Antibody mutants against a cupin domain protein

The starting design is an antibody Fv modelled against a Cupin 2 conserved barrel domain-containing protein from Streptomycetaceae.

Target: MPKVSKQSATNVQEFGPVTDRREEMNGYTVEFVSFGADADLDGPLQSLPDGKCQCPHWGYVIAGRMRFVFADHEEVYEAGDAFYQPPGHRPYVDGGTELLQFSPTDALARTEQAIIDWMGRQQDGTP

Starting design: VH: QVQLQESGPGLVKPSQTLSLTCSFSGFSSKDPSASAGWIRQPSGKGLEWLAYILWDGDKLYNPSLKSRLTISKDTSKNQVSLKITSVTAADTAVYFCARKTYDFSEYWGQGTLVTVSS VL: DIQMTQSTSSLSASVGDRVTITCRASQRIGYGLAWYQQKPGKAVKLLIYYAIVLASGVPSRFSGSGSGTDYTLTISSLQQEDFATYFCQQQYNNQRTFGQGTKLEIK

In silico complex, binder last:
Amino acid sequence: MPKVSKQSATNVQEFGPVTDRREEMNGYTVEFVSFGADADLDGPLQSLPDGKCQCPHWGYVIAGRMRFVFADHEEVYEAGDAFYQPPGHRPYVDGGTELLQFSPTDALARTEQAIIDWMGRQQDGTP
Amino acid sequence: QVQLQESGPGLVKPSQTLSLTCSFSGFSSKDPSASAGWIRQPSGKGLEWLAYILWDGDKLYNPSLKSRLTISKDTSKNQVSLKITSVTAADTAVYFCARKTYDFSEYWGQGTLVTVSS
Amino acid sequence: DIQMTQSTSSLSASVGDRVTITCRASQRIGYGLAWYQQKPGKAVKLLIYYAIVLASGVPSRFSGSGSGTDYTLTISSLQQEDFATYFCQQQYNNQRTFGQGTKLEIK
């Protein structure tokens, strides 16, 4: 029976103070995400439709607090909340937050491509 | 200005435990040790990643060596340490420490040679 | 286990040449790849991370490409200081495996 935990995840990535421990499982990417400081994606998401992430997420807040901005409302998620985040959102996550989320692997990859492309632009000094 | 300095025994006898320490200086107080770790290079061979310790204290080990490795940090001294148990001649290498910063920069020390010999 | 293969162990080139160094993963690793430069007596330098992102302070003549199993480091116009050994590393899983290295030498 397949399972993953923070300790067993084989793909560990760091984005500054944010650590993402993930495994692909049957078309979904399962992530344990730890935030050592406040984080957002305002820069990287600029190139996406309406400046928002189009990857849906299902998940659970293990600790901390996060705020997501949608087209016409905002939602706050706190420790103990299970959630569904439809496409078209912008995250604002407090330092100290720990979450578990499930995302379709292909949709997540498109958001990650935008983030990586944006990082490439910042390092070469392109306006 | 950032500096990383490895410190090690130089010579270790087979079956003993190899202990290494890396001291950091010059890093911004806004960048609490994002992660730091150890890489080695046996003479005439390529690089082999050994272990990292993350900002939250979580530890990652090369699976092929995990049973012999222990990484630790001492935040009060700005140090990261590695132990390798039951060493053999195959553990003779130059040992490097490295540290990532929150801006994705990565800094390596100059390395310290450890020879395992009778 | 993920193996990283740099099929060319050494490569000769002249200043001004365009140089391409390749690296192949035994499975798909996406953007989980870095390139490093090593010179004798000097600290190893990170050149490229996430397969395509140039590290801070690295000259723009260096570039990386690939997103599956086949990865390339390119030096668009070789300089005297670029003669070194170049390693790829997969950062997709905890093995964090390096390739064997490609030594770039003066022709």

Structures and outcomes alike are computed, not measured, and reflect how a model rates each predicted interface. H: and L: mark the antibody's heavy and light chains, each numbered sequentially; unprefixed residues are the target's.

The antibody straddles the target strand from N11 to F15, where E14 meets H:S35 and H:K100. On one side, CDR-H2 packs against S34 to G36 and pairs aspartates with R21. On the other, the light chain covers helical residues from Q113 to Q123, while CDR-L3 lies along T10 and N11. This design is the first baseline, and only a mutant that outperforms the baseline replaces it.

Problem: Explain whether the mutant with H:D58K, L:Y31F and L:N93E gains or loses predicted affinity.

Solution: It loses a great deal of predicted affinity. In the baseline, H:D58 forms a salt bridge with R21, L:Y31 hydrogen-bonds to Q113, and L:N93 rests against T10. The mutant cannot be placed reliably. Repulsion between lysine and R21 is a plausible cause, but the other mutations may contribute.

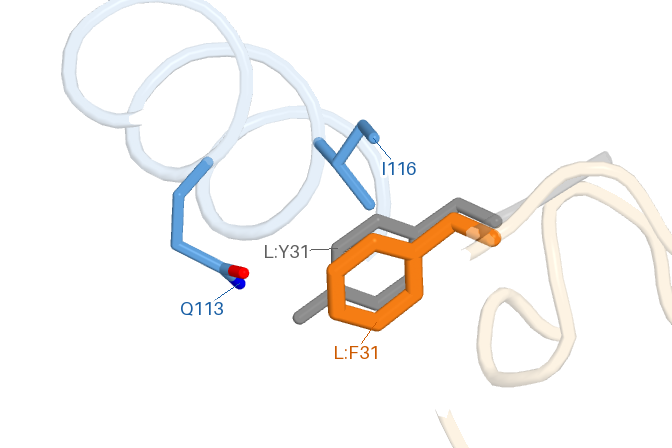
L:Y31F near Q113 and I116, with the mutant laid onto the baseline's pose, the old side chain gray, the new one orange and target residues blue. Only one of the repeated predictions is pictured each time, with dashes for its possible hydrogen bonds; a bond that most other predictions lack is treated as absent in the text.

Problem: If the H:W55Y mutant were built, would it be expected to beat the baseline?

Solution: Probably not; they are predicted to be about even. The CDR-H2 tryptophan hydrogen-bonds to T19 and covers S34, F35 and G36, whereas tyrosine keeps only G36. The contacts do not explain why this costs so little.

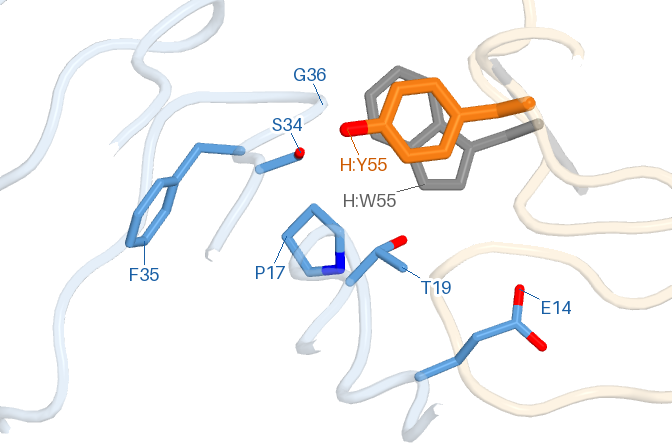
H:W55Y with T19, S34, F35 and G36.

Problem: If the binder carried H:L60G and L:N93D, would its modelled binding get stronger?

Solution: No, modelled binding stays about the same. Glycine gives up the CDR-H2 leucine's contact with V12, and the CDR-L3 aspartate only grazes T10. H:Y52 now packs against V12, which may compensate.

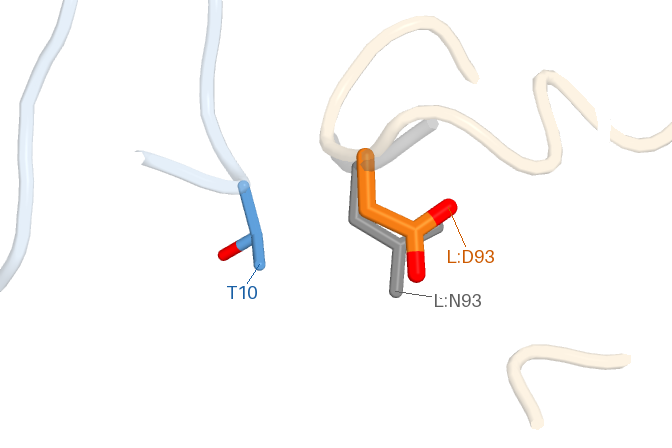
L:N93D with T10.

Problem: Say whether H:D58E hurts or helps predicted binding.

Solution: Neither, in the prediction. The longer glutamate lies against R21 without the original salt bridge, while H:D56 gains one with K6. Keeping a negative charge near these basic residues may matter more than the exact pairing.

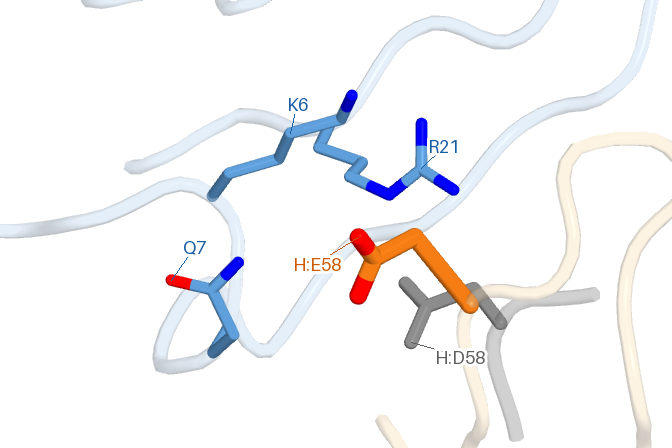
H:D58E with K6, Q7 and R21.

Problem: Is the H:W55F mutant predicted to bind more tightly than the baseline?

Solution: No, about as tightly in the model. Phenylalanine cannot hydrogen-bond to T19, but packs against it, P17 and S34 to G36. As with tyrosine, the hydrogen bond appears dispensable.

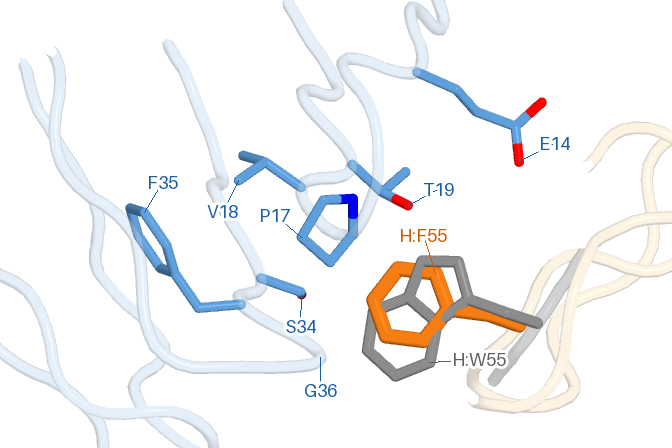
H:W55F with P17, T19 and S34 to G36.

Problem: Explain whether H:D58N with L:R96Y raises or lowers predicted affinity.

Solution: Predicted affinity falls sharply. Asparagine removes a charge that pairs with R21, and tyrosine replaces a CDR-L3 arginine that just brushes V12. The model finds no dependable placement, so the new contacts are unknown and either mutation could be responsible.

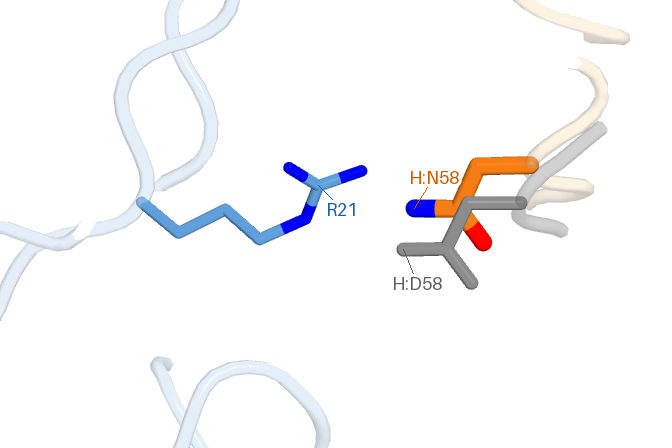
H:D58N with R21.

Problem: Would a mutant built with H:Y102V, L:Y49F and L:L54F be expected to beat the baseline?

Solution: Probably not; the prediction puts them roughly level. In CDR-H3, valine loses most of the tyrosine's packing against G16 and P17. Framework residue L:F49 still meets M119 without its hydroxyl, and L:F54 in CDR-L2 makes fuller contact with Q123. Losses and gains may cancel.

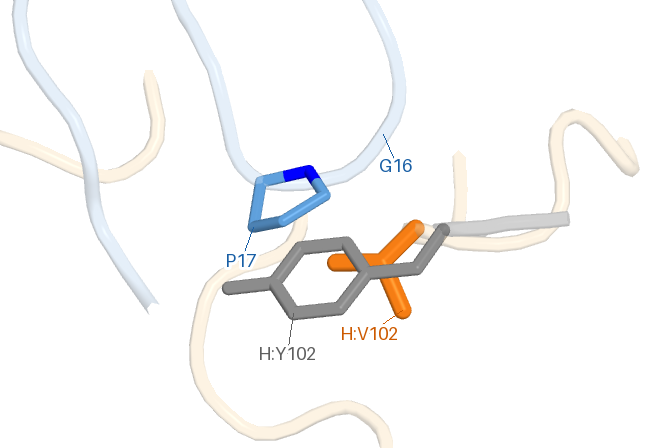
H:Y102V with G16 and P17.

Problem: If the binder carried H:Y102M, would its computed binding strengthen?

Solution: No, computed binding is essentially unchanged. Methionine covers G16 and P17 as tyrosine does, suggesting that this target loop accepts a flexible nonpolar chain in place of a ring.

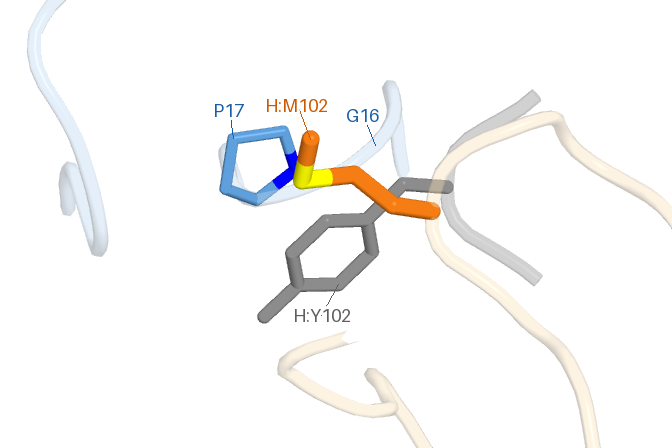
H:Y102M with G16 and P17.

Problem: Say whether H:S35E with H:L60I hurts or helps predicted binding.

Solution: The pair hurts predicted binding badly. The CDR-H1 serine hydrogen-bonds to E14, whereas glutamate puts a negative charge beside that acidic residue. Isoleucine keeps the leucine's contact with V12, so repulsion is the likelier cause, although it is not tested alone.

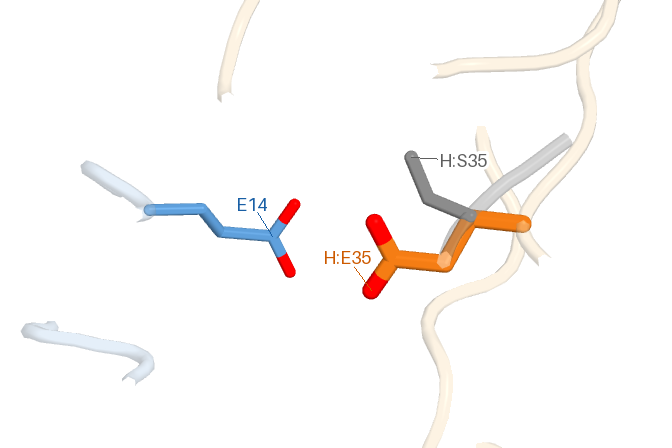
H:S35E with E14.

Problem: Does the mutant with H:K100S and L:R96L bind more tightly in the model?

Solution: No, it is predicted to bind far less tightly. Serine cannot replace the CDR-H3 lysine's salt bridge with E14, and leucine removes another positive charge near V12. Lost charge complementarity is a reasonable inference, but there is no trustworthy pose to check it against.

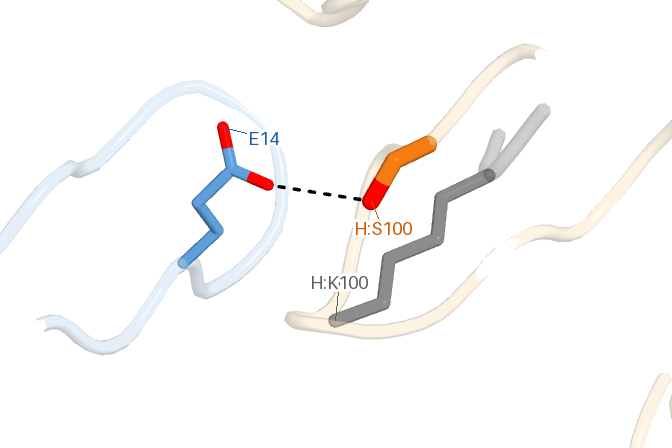
H:K100S with E14.

Problem: Explain whether the L:N94K mutant gains or loses predicted affinity.

Solution: It gains predicted affinity and replaces the starting design as the baseline. The CDR-L3 asparagine bonds to T10 backbone to backbone, while lysine hydrogen-bonds to the backbone of Q7 and A9. Its length probably lets its amino group reach the exposed carbonyls of this loop.

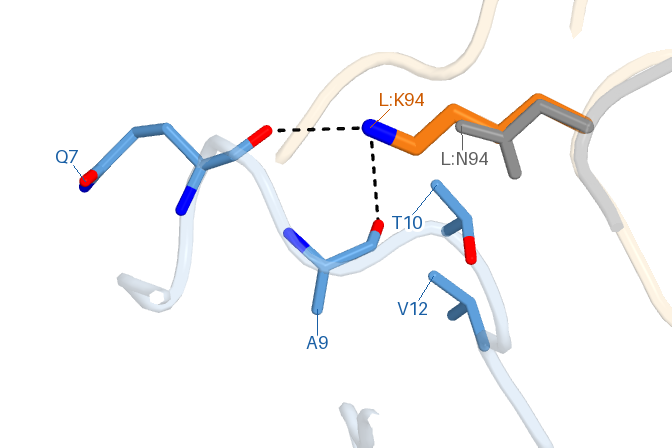
L:N94K with Q7, A9, T10 and V12.

Problem: Would a mutant built with H:W55F and H:Y102F be expected to beat the baseline?

Solution: Most likely, yes; predicted binding improves, and both mutations carry forward. H:F55 loses the T19 hydrogen bond but still covers S34 to G36. H:F102 keeps G16 and P17 and adds G36 and A37, while H:D56 gains a salt bridge with K6. Without its hydroxyl, the CDR-H3 ring may settle better against these small nonpolar residues, though the gain belongs to the pair.

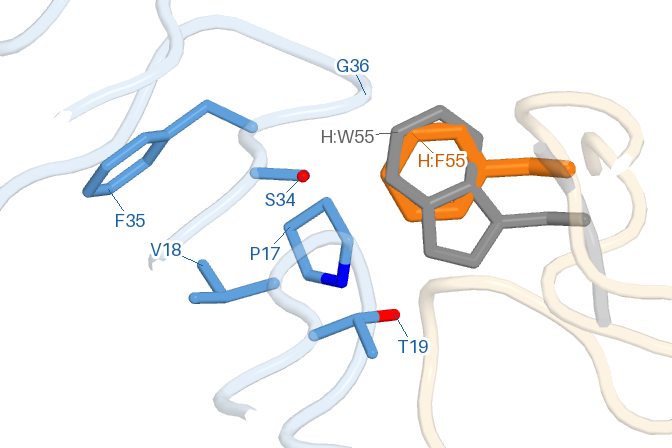
H:W55F with P17, V18, T19 and S34 to G36.

Problem: If the binder carried H:F104G, would its modelled binding get stronger?

Solution: No, modelled binding weakens instead. The CDR-H3 phenylalanine touches F15, G16 and M119, spanning strand and helix, whereas glycine makes no lasting contact. L:Y31 regains its hydrogen bond to Q113, apparently too little to offset the missing nonpolar bulk or a more flexible loop.

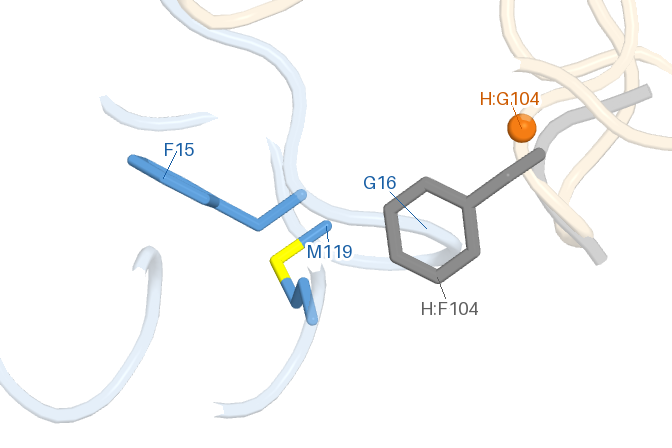
H:F104G with F15, G16 and M119.

Problem: Say whether combining H:F104L, L:N93H and L:Q95Y hurts or helps predicted binding.

Solution: It helps predicted binding, and all three mutations join the baseline. Their own contacts hardly explain why: H:L104 keeps only G16, H-bond-capable L:H93 merely skims T10 to V12, and L:Y95, like the glutamine before it, has no consistent target contact. Nearby, L:Y92 gains a backbone hydrogen bond with V12 and packing against Q13, and L:K94 settles against T10, although H:L60 leaves V12. CDR-L3 may sit better along the strand, but no single mutation can take the credit.

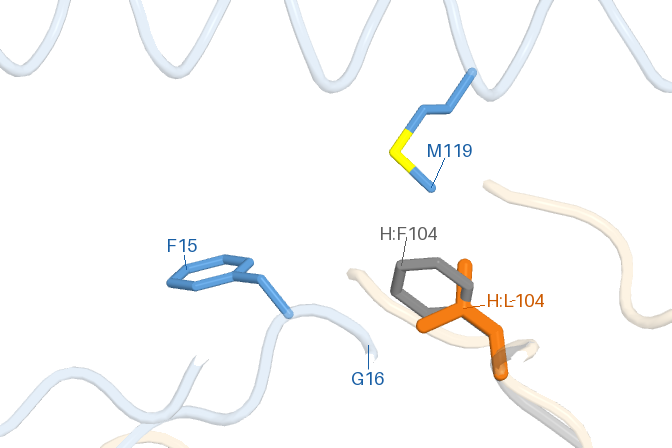
H:F104L with F15, G16 and M119.

Problem: Is the H:F55W mutant predicted to bind more tightly than the baseline?

Solution: No, about as tightly in the model, so phenylalanine stays. Tryptophan restores the T19 hydrogen bond, while H:L54 loses contact with E14 and H:D56 loses its bridge to K6. This tie hints that H:Y102F matters more in the earlier pair, though the background now differs.

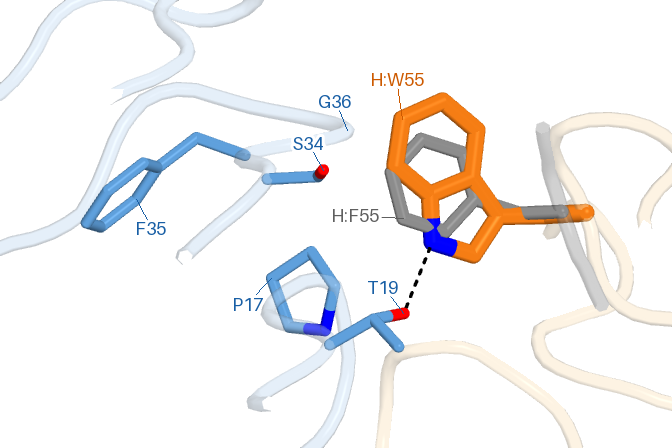
H:F55W with P17, T19 and S34 to G36.

Problem: Explain whether H:A34T with L:Y92M raises or lowers predicted affinity.

Solution: Neither; predicted affinity is roughly conserved. Threonine drops the CDR-H1 alanine's faint contacts with E14 and G16. Methionine keeps the tyrosine's packing against N11 and Q13 and its backbone bond with V12, suggesting that the ring is optional. Salt bridges from H:D56 to K6 and L:R96 to E14 disappear without evident net cost.

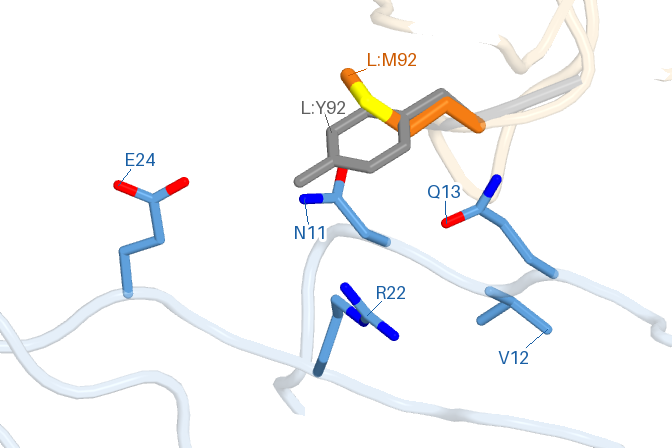
L:Y92M with N11, V12 and Q13.

Problem: Would a mutant built with H:A34L and L:K94G be expected to beat the baseline?

Solution: Probably not; it is predicted to fall far short. Glycine keeps the backbone bond with T10 but loses the lysine's bonds to Q7 and A9 and its packing against T10 and V12. The larger H:L34 presses against E14, while H:L54 loses E14, H:F102 loses G16 and L:Y92 loses Q13. New contacts between L:H93 and T10 do not make up the difference. Both the missing lysine and crowding near E14 may contribute.

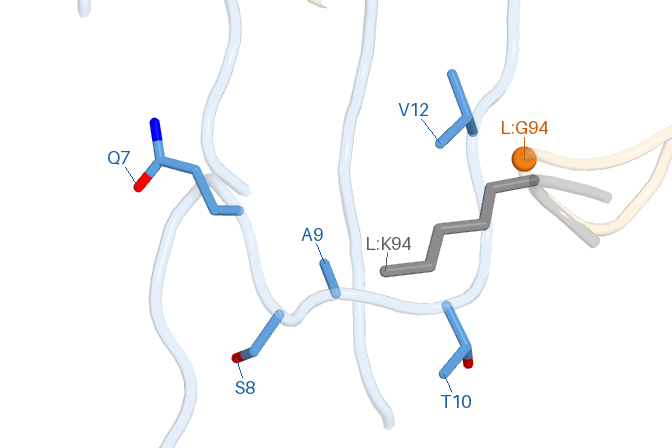
L:K94G with Q7, A9, T10 and V12.

The best design overall carries H:W55F, H:Y102F, H:F104L, L:N93H, L:N94K and L:Q95Y. It is predicted to bind far better than the starting design, and its interface is modelled with confidence.

Final design: VH: QVQLQESGPGLVKPSQTLSLTCSFSGFSSKDPSASAGWIRQPSGKGLEWLAYILFDGDKLYNPSLKSRLTISKDTSKNQVSLKITSVTAADTAVYFCARKTFDLSEYWGQGTLVTVSS VL: DIQMTQSTSSLSASVGDRVTITCRASQRIGYGLAWYQQKPGKAVKLLIYYAIVLASGVPSRFSGSGSGTDYTLTISSLQQEDFATYFCQQQYHKYRTFGQGTKLEIK

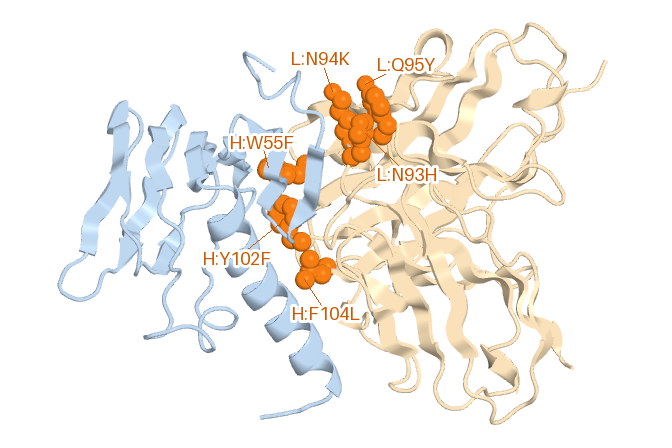
The final complex, with the target pale blue, the binder pale orange and side chains that differ from the start as orange spheres.

The predictions favor a binder that complements the target's charges. E14 is met by a small hydrogen-bond donor at H:35 and positive side chains at H:100 and L:96, and R21 by acidic ones at H:56 and H:58. They also favor CDR-L3 lying backbone to backbone with T10 and V12, with lysine at L:94 reaching toward Q7 and A9.

The nonpolar positions allow more choice. H:55 accepts each aromatic tried, H:102 tolerates several side chains but packs most widely as phenylalanine, and H:104 appears to need hydrophobic bulk such as leucine or phenylalanine. Aromatic and aliphatic residues at L:31, L:49, L:50 and L:52 to L:54 cover the helix around I116 and M119.

The predictions argue against glycine at H:104. They also caution against an acid beside E14, removing the charges at H:58, H:100 or L:96, and combining bulk at H:34 with glycine at L:94, though these warnings all come from mutants carrying several mutations at once.